The target is a sulfurtransferase from Burkholderiales.

Target sequence: MTLPYPLISAPALAERLSGDDAELRPLLLDCSFDLADPGAGERSYGQGHLPGAHYLHLDRDLADHTPPADGRSRGRHPLPPREAFAATLCRLGVTPATAVVAYDRQDAIFAARAWWMLRWLGHREVAVLDGGLPAWVAAGGALGQDVP

Starting minibinder: GEEDIYNALRILVRQPKRRLIREMDDDESREDIAKKAYKEVQKALDELFGLDLEDYEDEFIELFKQ

The predicted pose of the binder on its target:
Amino acid sequence: MTLPYPLISAPALAERLSGDDAELRPLLLDCSFDLADPGAGERSYGQGHLPGAHYLHLDRDLADHTPPADGRSRGRHPLPPREAFAATLCRLGVTPATAVVAYDRQDAIFAARAWWMLRWLGHREVAVLDGGLPAWVAAGGALGQDVP
Amino acid sequence: GEEDIYNALRILVRQPKRRLIREMDDDESREDIAKKAYKEVQKALDELFGLDLEDYEDEFIELFKQ
């Protein structure tokens, strides 16, 4: 069953995570971040996240701050090379058929970046959790501290 | 492409809309709070996507009004 697109509700996500076939369960990406404190998102992830979620860090995973050889500015959060982001997804277990759901705690700002980057690589089965972790908790969703 | 930009706006309008409508005074117009929401989203899109948002304000306001 395809994901609701571009947004999935917390109740709909909970239903898909409770399904019997583990291969059909969405792979979850916690993209929580704070531009003023780059460690805060990963600390929040450590304190509680959607069960099974992987952490994606804006500066480490969703950007490449390596200075270009020609010294030109590449903006504040330059994209990594396509092959580098593809390798990151591969390490997380993402295949072309994998349903991916990104979320954060910051109004989807960072989840949308991750969503955009997946779309940029041609990955179609990707959605953002509407209302993020706060909506998940409000709907009665459990949190865990497991690191996959 | 252009479809992905539109869907990014569909994603990013959700929480500012909910919050600002909840906090709306009786004498504020929906268009005024839609412009507030757009400014928040505009900053995020510029910061994280490098997108020029001047071309998308009307589309965002229509999404906010839905």

Every structure and every effect on binding described here comes from computation rather than experiment.

The first design makes the substitution Q15L in the binder's first helix, where glutamine rests against the target's D107 and G131. The predicted effect is strongly negative. The variant cannot be placed on the target with confidence, perhaps because leucine offers no polar group to the aspartate and backbone nearby.

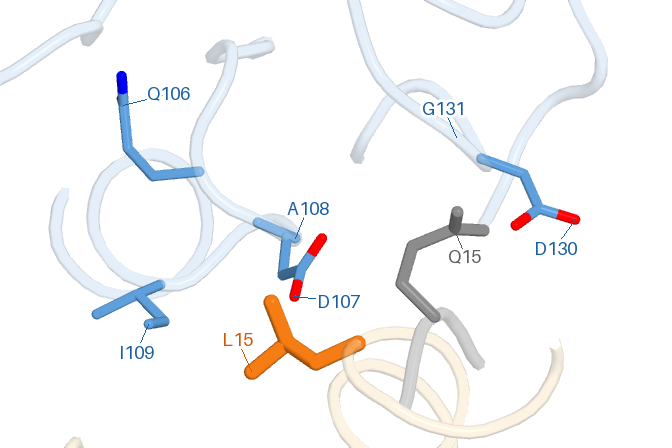
Q15L overlaid on the earlier pose, with the old side chain in gray, the new one in orange, and target residues including D107, D130 and G131 in blue. Here and below, any dashes link polar atoms that lie close in one sampled model; only those that persist from model to model count as bonds in the text.

A44L+E47D alters the second helix. The binder's A44 touches target I109, while E47 lies against target L35, R76 and H77, forming a salt bridge with the arginine. This pair has a large negative predicted effect. L44 still meets I109 and D47 keeps the bridge, but the L35 and H77 contacts disappear, as do binder D46's bonds to R76. Aspartate may be too short, or leucine's bulk may displace the helix.

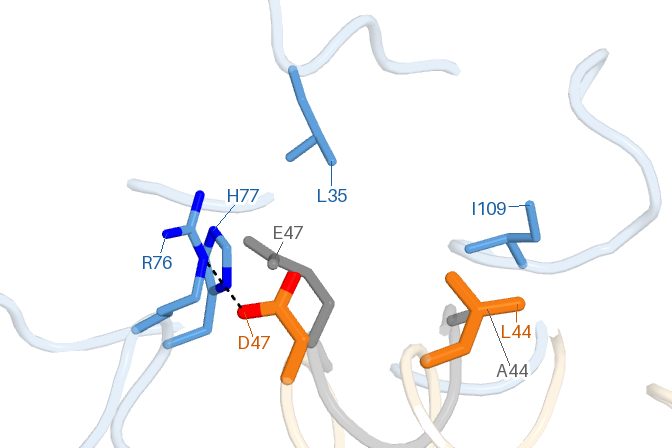
A44L+E47D beside target L35, R76, H77 and I109.

R10Y+R14E replaces two binder arginines: R10 sits on target P6, and R14 touches target L7 and pairs with D130. The effect on predicted binding is sharply negative. Y10 reaches both P6 and L7, but E14 retains only L7. Putting an acid near D130 in place of a salt bridge is a likely cost, though the tyrosine could contribute.

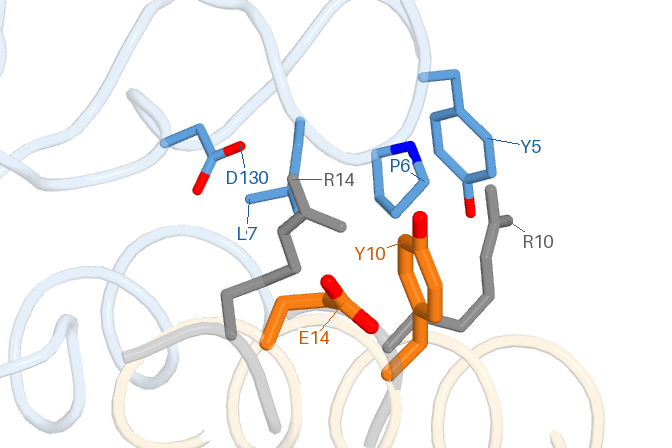
R10Y+R14E with target Y5, P6, L7 and D130.

In L48M+F49M, the outgoing leucine nestles among target L58, H77, I109 and F110, and the phenylalanine meets target A112, R113 and W116. The predicted effect is positive, making this the running best. M48 keeps the leucine's contacts, including a backbone hydrogen bond to R113, and now packs against that residue too. M49 holds A112 and W116, and binder L51 also settles on W116. Flexible methionines may fit this largely hydrophobic surface better, although neither can be credited alone.

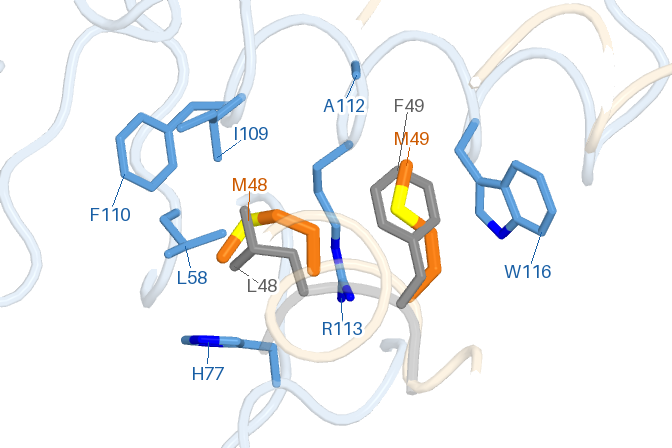
L48M+F49M among target L58, H77, I109, F110, A112, R113 and W116.

With both methionines carried forward, the next design adds Q15H+Q66E. The binder's Q15 touches target D107, while Q66, at the chain's end, has no lasting contact. Here the predicted effect is negative. H15 hydrogen-bonds to D107 and E66 stays off the target, but binder L12 and A44 both lose target I109. The new bond may not repay that lost packing.

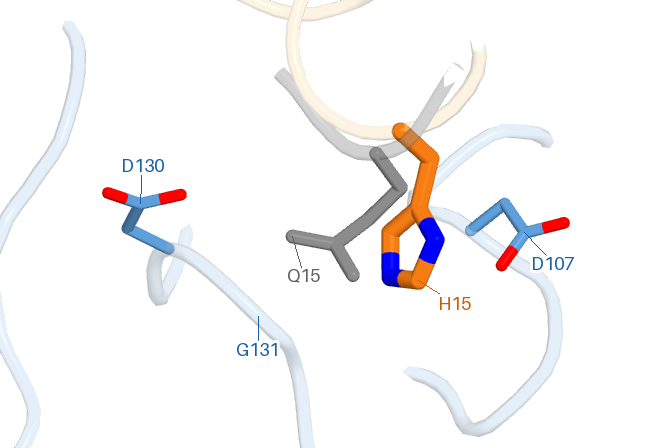
Q15H near target D107, D130 and G131.

L51F changes a binder loop residue that leans on target W116. The substitution has a negative predicted effect. Phenylalanine touches the same tryptophan and nothing else changes, so the contacts do not explain the result.

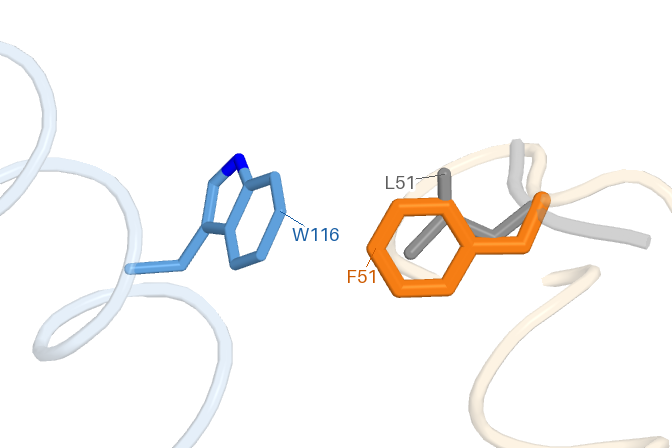
L51F next to target W116.

I11T+R14P returns to the first helix, where I11 fits among target P6, L7, W115 and V128, and R14 meets target L7 and D130. The predicted effect is heavily negative, and no reliable bound arrangement emerges. Threonine brings a smaller, polar side chain to a hydrophobic patch, while proline removes a charge and tends to break helices. Either could be responsible.

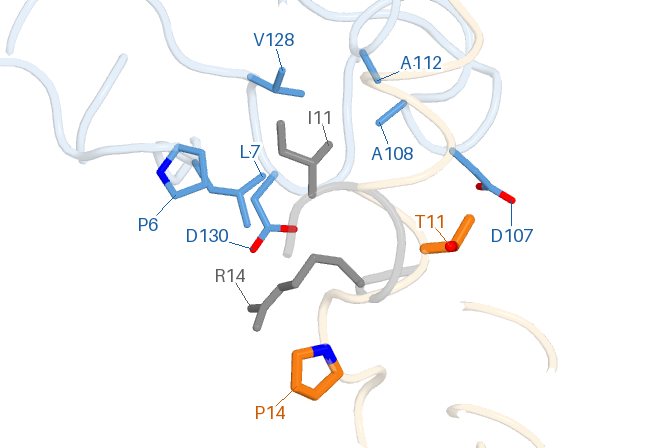
I11T+R14P overlaid on the earlier pose, with target residues including P6, L7, V128 and D130.

I5Y+E47L involves both helices. The binder's I5 touches target W116, and E47 contacts target L35, hydrogen-bonds to H77 and pairs with R76. Together the substitutions have a negative predicted effect. The new tyrosine finds no stable partner, and L47 lies against R76 and H77 but cannot form a salt bridge. Binder D46 loses its bridge too, so leaving R76 without these acids plausibly contributes.

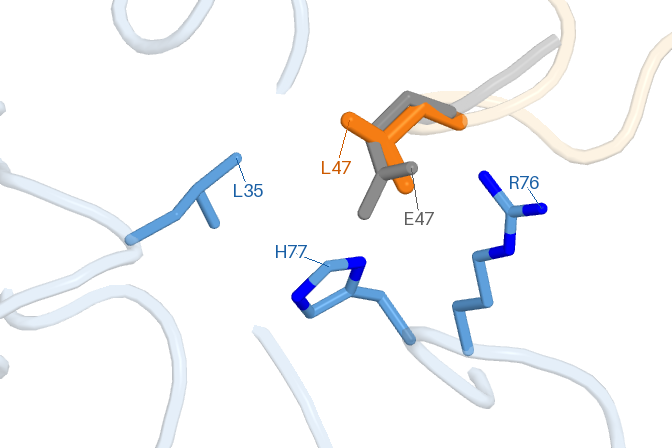
E47L with target L35, R76 and H77.

P16I replaces a first-helix proline that makes no consistent contact with the target. Its predicted effect is positive, and it joins the methionines in the running best. I16 touches target D107, binder Q15 gains target A108 and a hydrogen bond to D130, and binder N7 hydrogen-bonds to target Y5, although some contacts elsewhere lapse. Removing proline may let the helix sit more favorably, adding to whatever isoleucine's own contact provides.

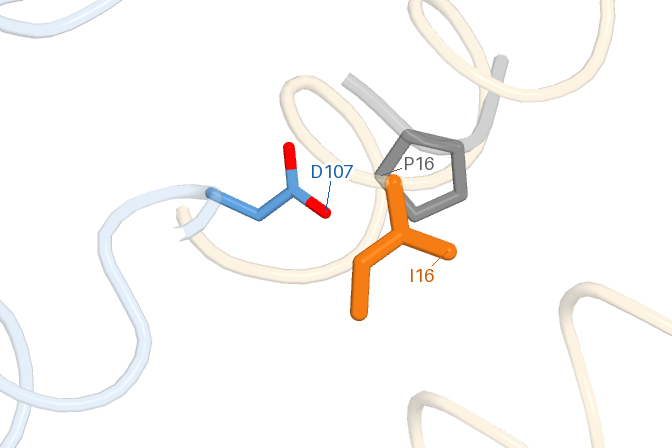
P16I beside target D107.

On that background, R18T swaps out a binder arginine that forms a salt bridge with target D130. The predicted effect is neutral. T18 does not engage the target, suggesting that this bridge is dispensable, perhaps because binder R14 already pairs with the same aspartate. The running best keeps R18.

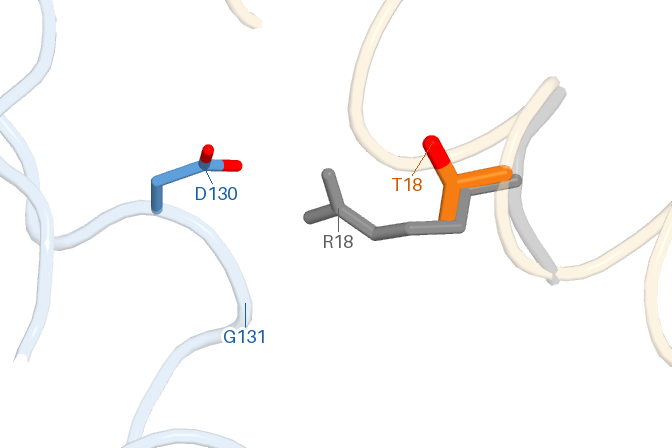
R18T near target D130 and G131.

N7Q+Q15H changes two hydrogen-bonding residues. The binder's N7 bonds to target Y5 and touches P6 and W115, while Q15 rests on target D107 and A108 and bonds to D130 and the G131 backbone. Predicted binding is essentially unchanged, and neither substitution is kept. The bonds to Y5 and D130 go, but both new residues preserve the packing and H15 still bonds to G131, which may be enough.

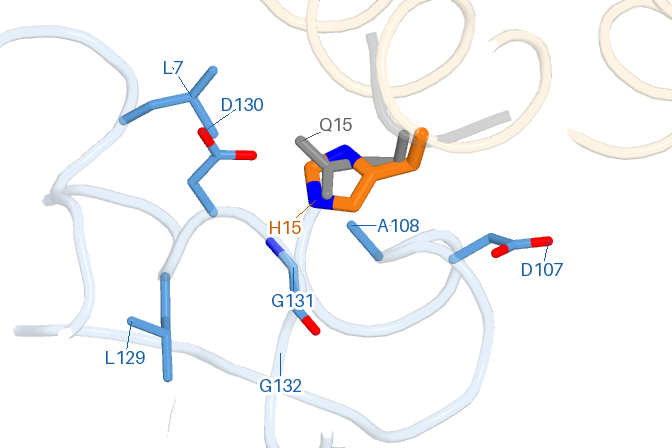
Q15H amid target residues including D107, A108, D130 and G131.

In L12A+E47Q, the original leucine touches target I109, and the glutamate has a salt bridge to target R76 and a backbone hydrogen bond to H77. The result is a large negative predicted effect. A12 falls out of contact, Q47 bonds to target H77 and R113 but loses R76, and binder M48 gives up much of its packing. Lost hydrophobic contact and lost charge could both matter.

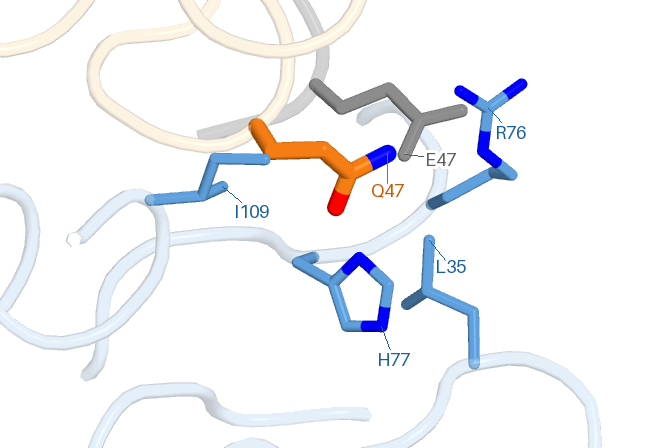
E47Q with target L35, R76, H77 and I109.

I5T puts threonine where the binder's isoleucine meets target W116. This has little predicted effect either way, so I5 stays. T5 only grazes the tryptophan, while binder A8 and L12 pick up target W115 and A112, respectively. The original contact may be minor, or these gains may offset its weakening.

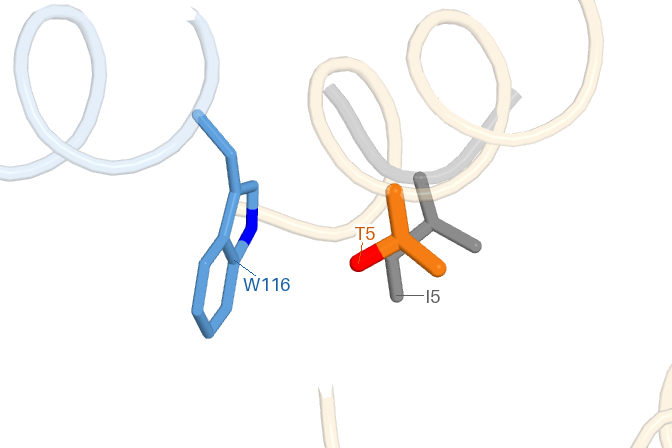
I5T next to target W116.

E47P+M49F replaces the glutamate paired with target R76 and the methionine lying on target A112 and W116. The predicted effect is strongly negative. The binder shifts, with P47 against target R74, G75, H77 and P78, and F49 touching only W116. In the other helix, N7 and R10 lose target P6. Proline removes the salt bridge and may distort the second helix, but its effect cannot be separated from phenylalanine's.

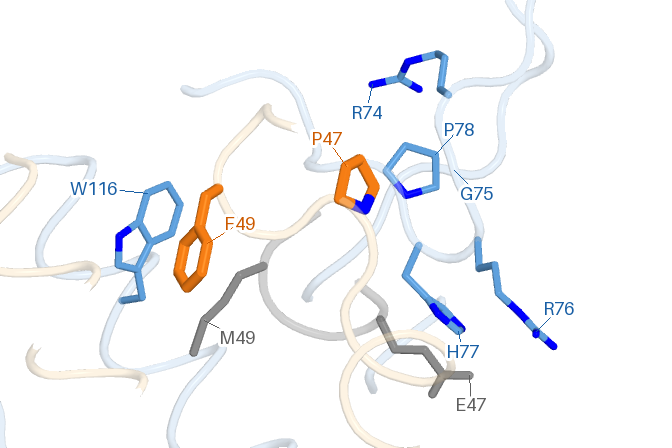
E47P+M49F with the old binder overlaid on the new pose, showing target R74 through P78 and W116.

M49L alone changes that same methionine on target A112 and W116. The predicted effect is neutral, leaving the running best as it is. L49 keeps only W116, but binder L12 takes up A112, which may compensate.

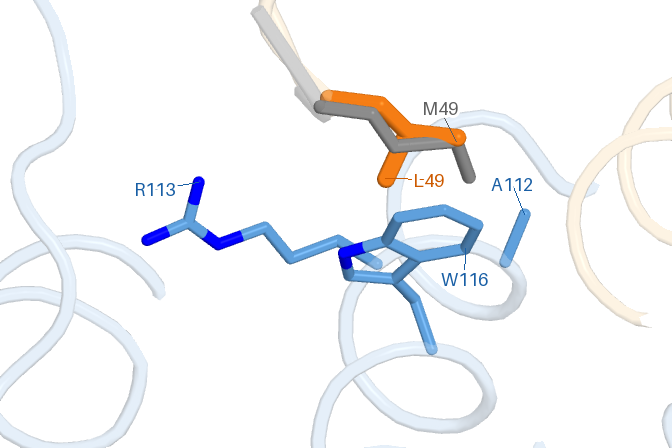
M49L beside target A112, R113 and W116.

R14D+I16N alters the binder arginine that meets target L7 and D130, along with the isoleucine on target D107. For this pair, the predicted effect is large and negative. N16 keeps the D107 contact and hydrogen-bonds to its backbone, whereas D14 touches L7 but loses D130. As with R14E, charge reversal is a reasonable suspect, though again it is not tested alone.

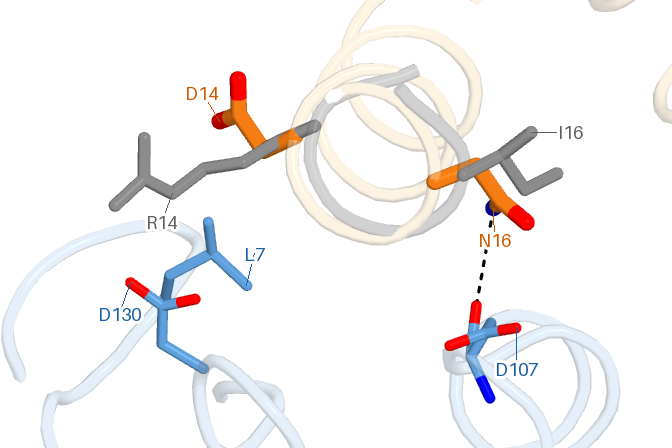
R14D+I16N with target L7, D107 and D130.

The best design overall carries P16I+L48M+F49M, with a strongly positive predicted effect relative to the start and a confidently modelled interface.

Final sequence: GEEDIYNALRILVRQIKRRLIREMDDDESREDIAKKAYKEVQKALDEMMGLDLEDYEDEFIELFKQ

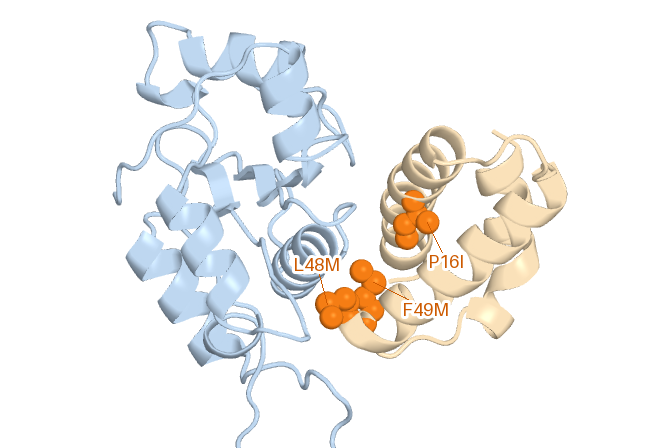
The final complex, with the target in pale blue, the binder in pale orange, and the side chains of P16I, L48M and F49M as orange spheres.

For this target, the predictions favor a hydrophobic center flanked by complementary charges. The binder's I11 covers target P6, L7, W115 and V128, while binder L12 and A44 meet target I109. Methionines at binder positions 48 and 49 are favored as a pair over the starting residues, filling the surface around target F110, R113 and W116, though leucine serves about as well at 49. At position 16, isoleucine is preferred to proline.

Around that center, the predictions favor arginine at binder position 14 facing target D130, and glutamate at 47 facing target R76. The binder's D4, R19 and D46 add modelled salt bridges to target R119, D107 and R76, respectively. Position 15 appears to need a polar side chain, with glutamine the safest choice and histidine giving mixed results in paired substitutions. Positions 5 and 18 each tolerate threonine.

The predictions argue against leucine at binder position 15 and phenylalanine at 51. They also disfavor designs that put an acid or proline at 14, shrink the hydrophobic side chains at 11 or 12, or replace E47, although all of those lessons come from substitutions made in pairs.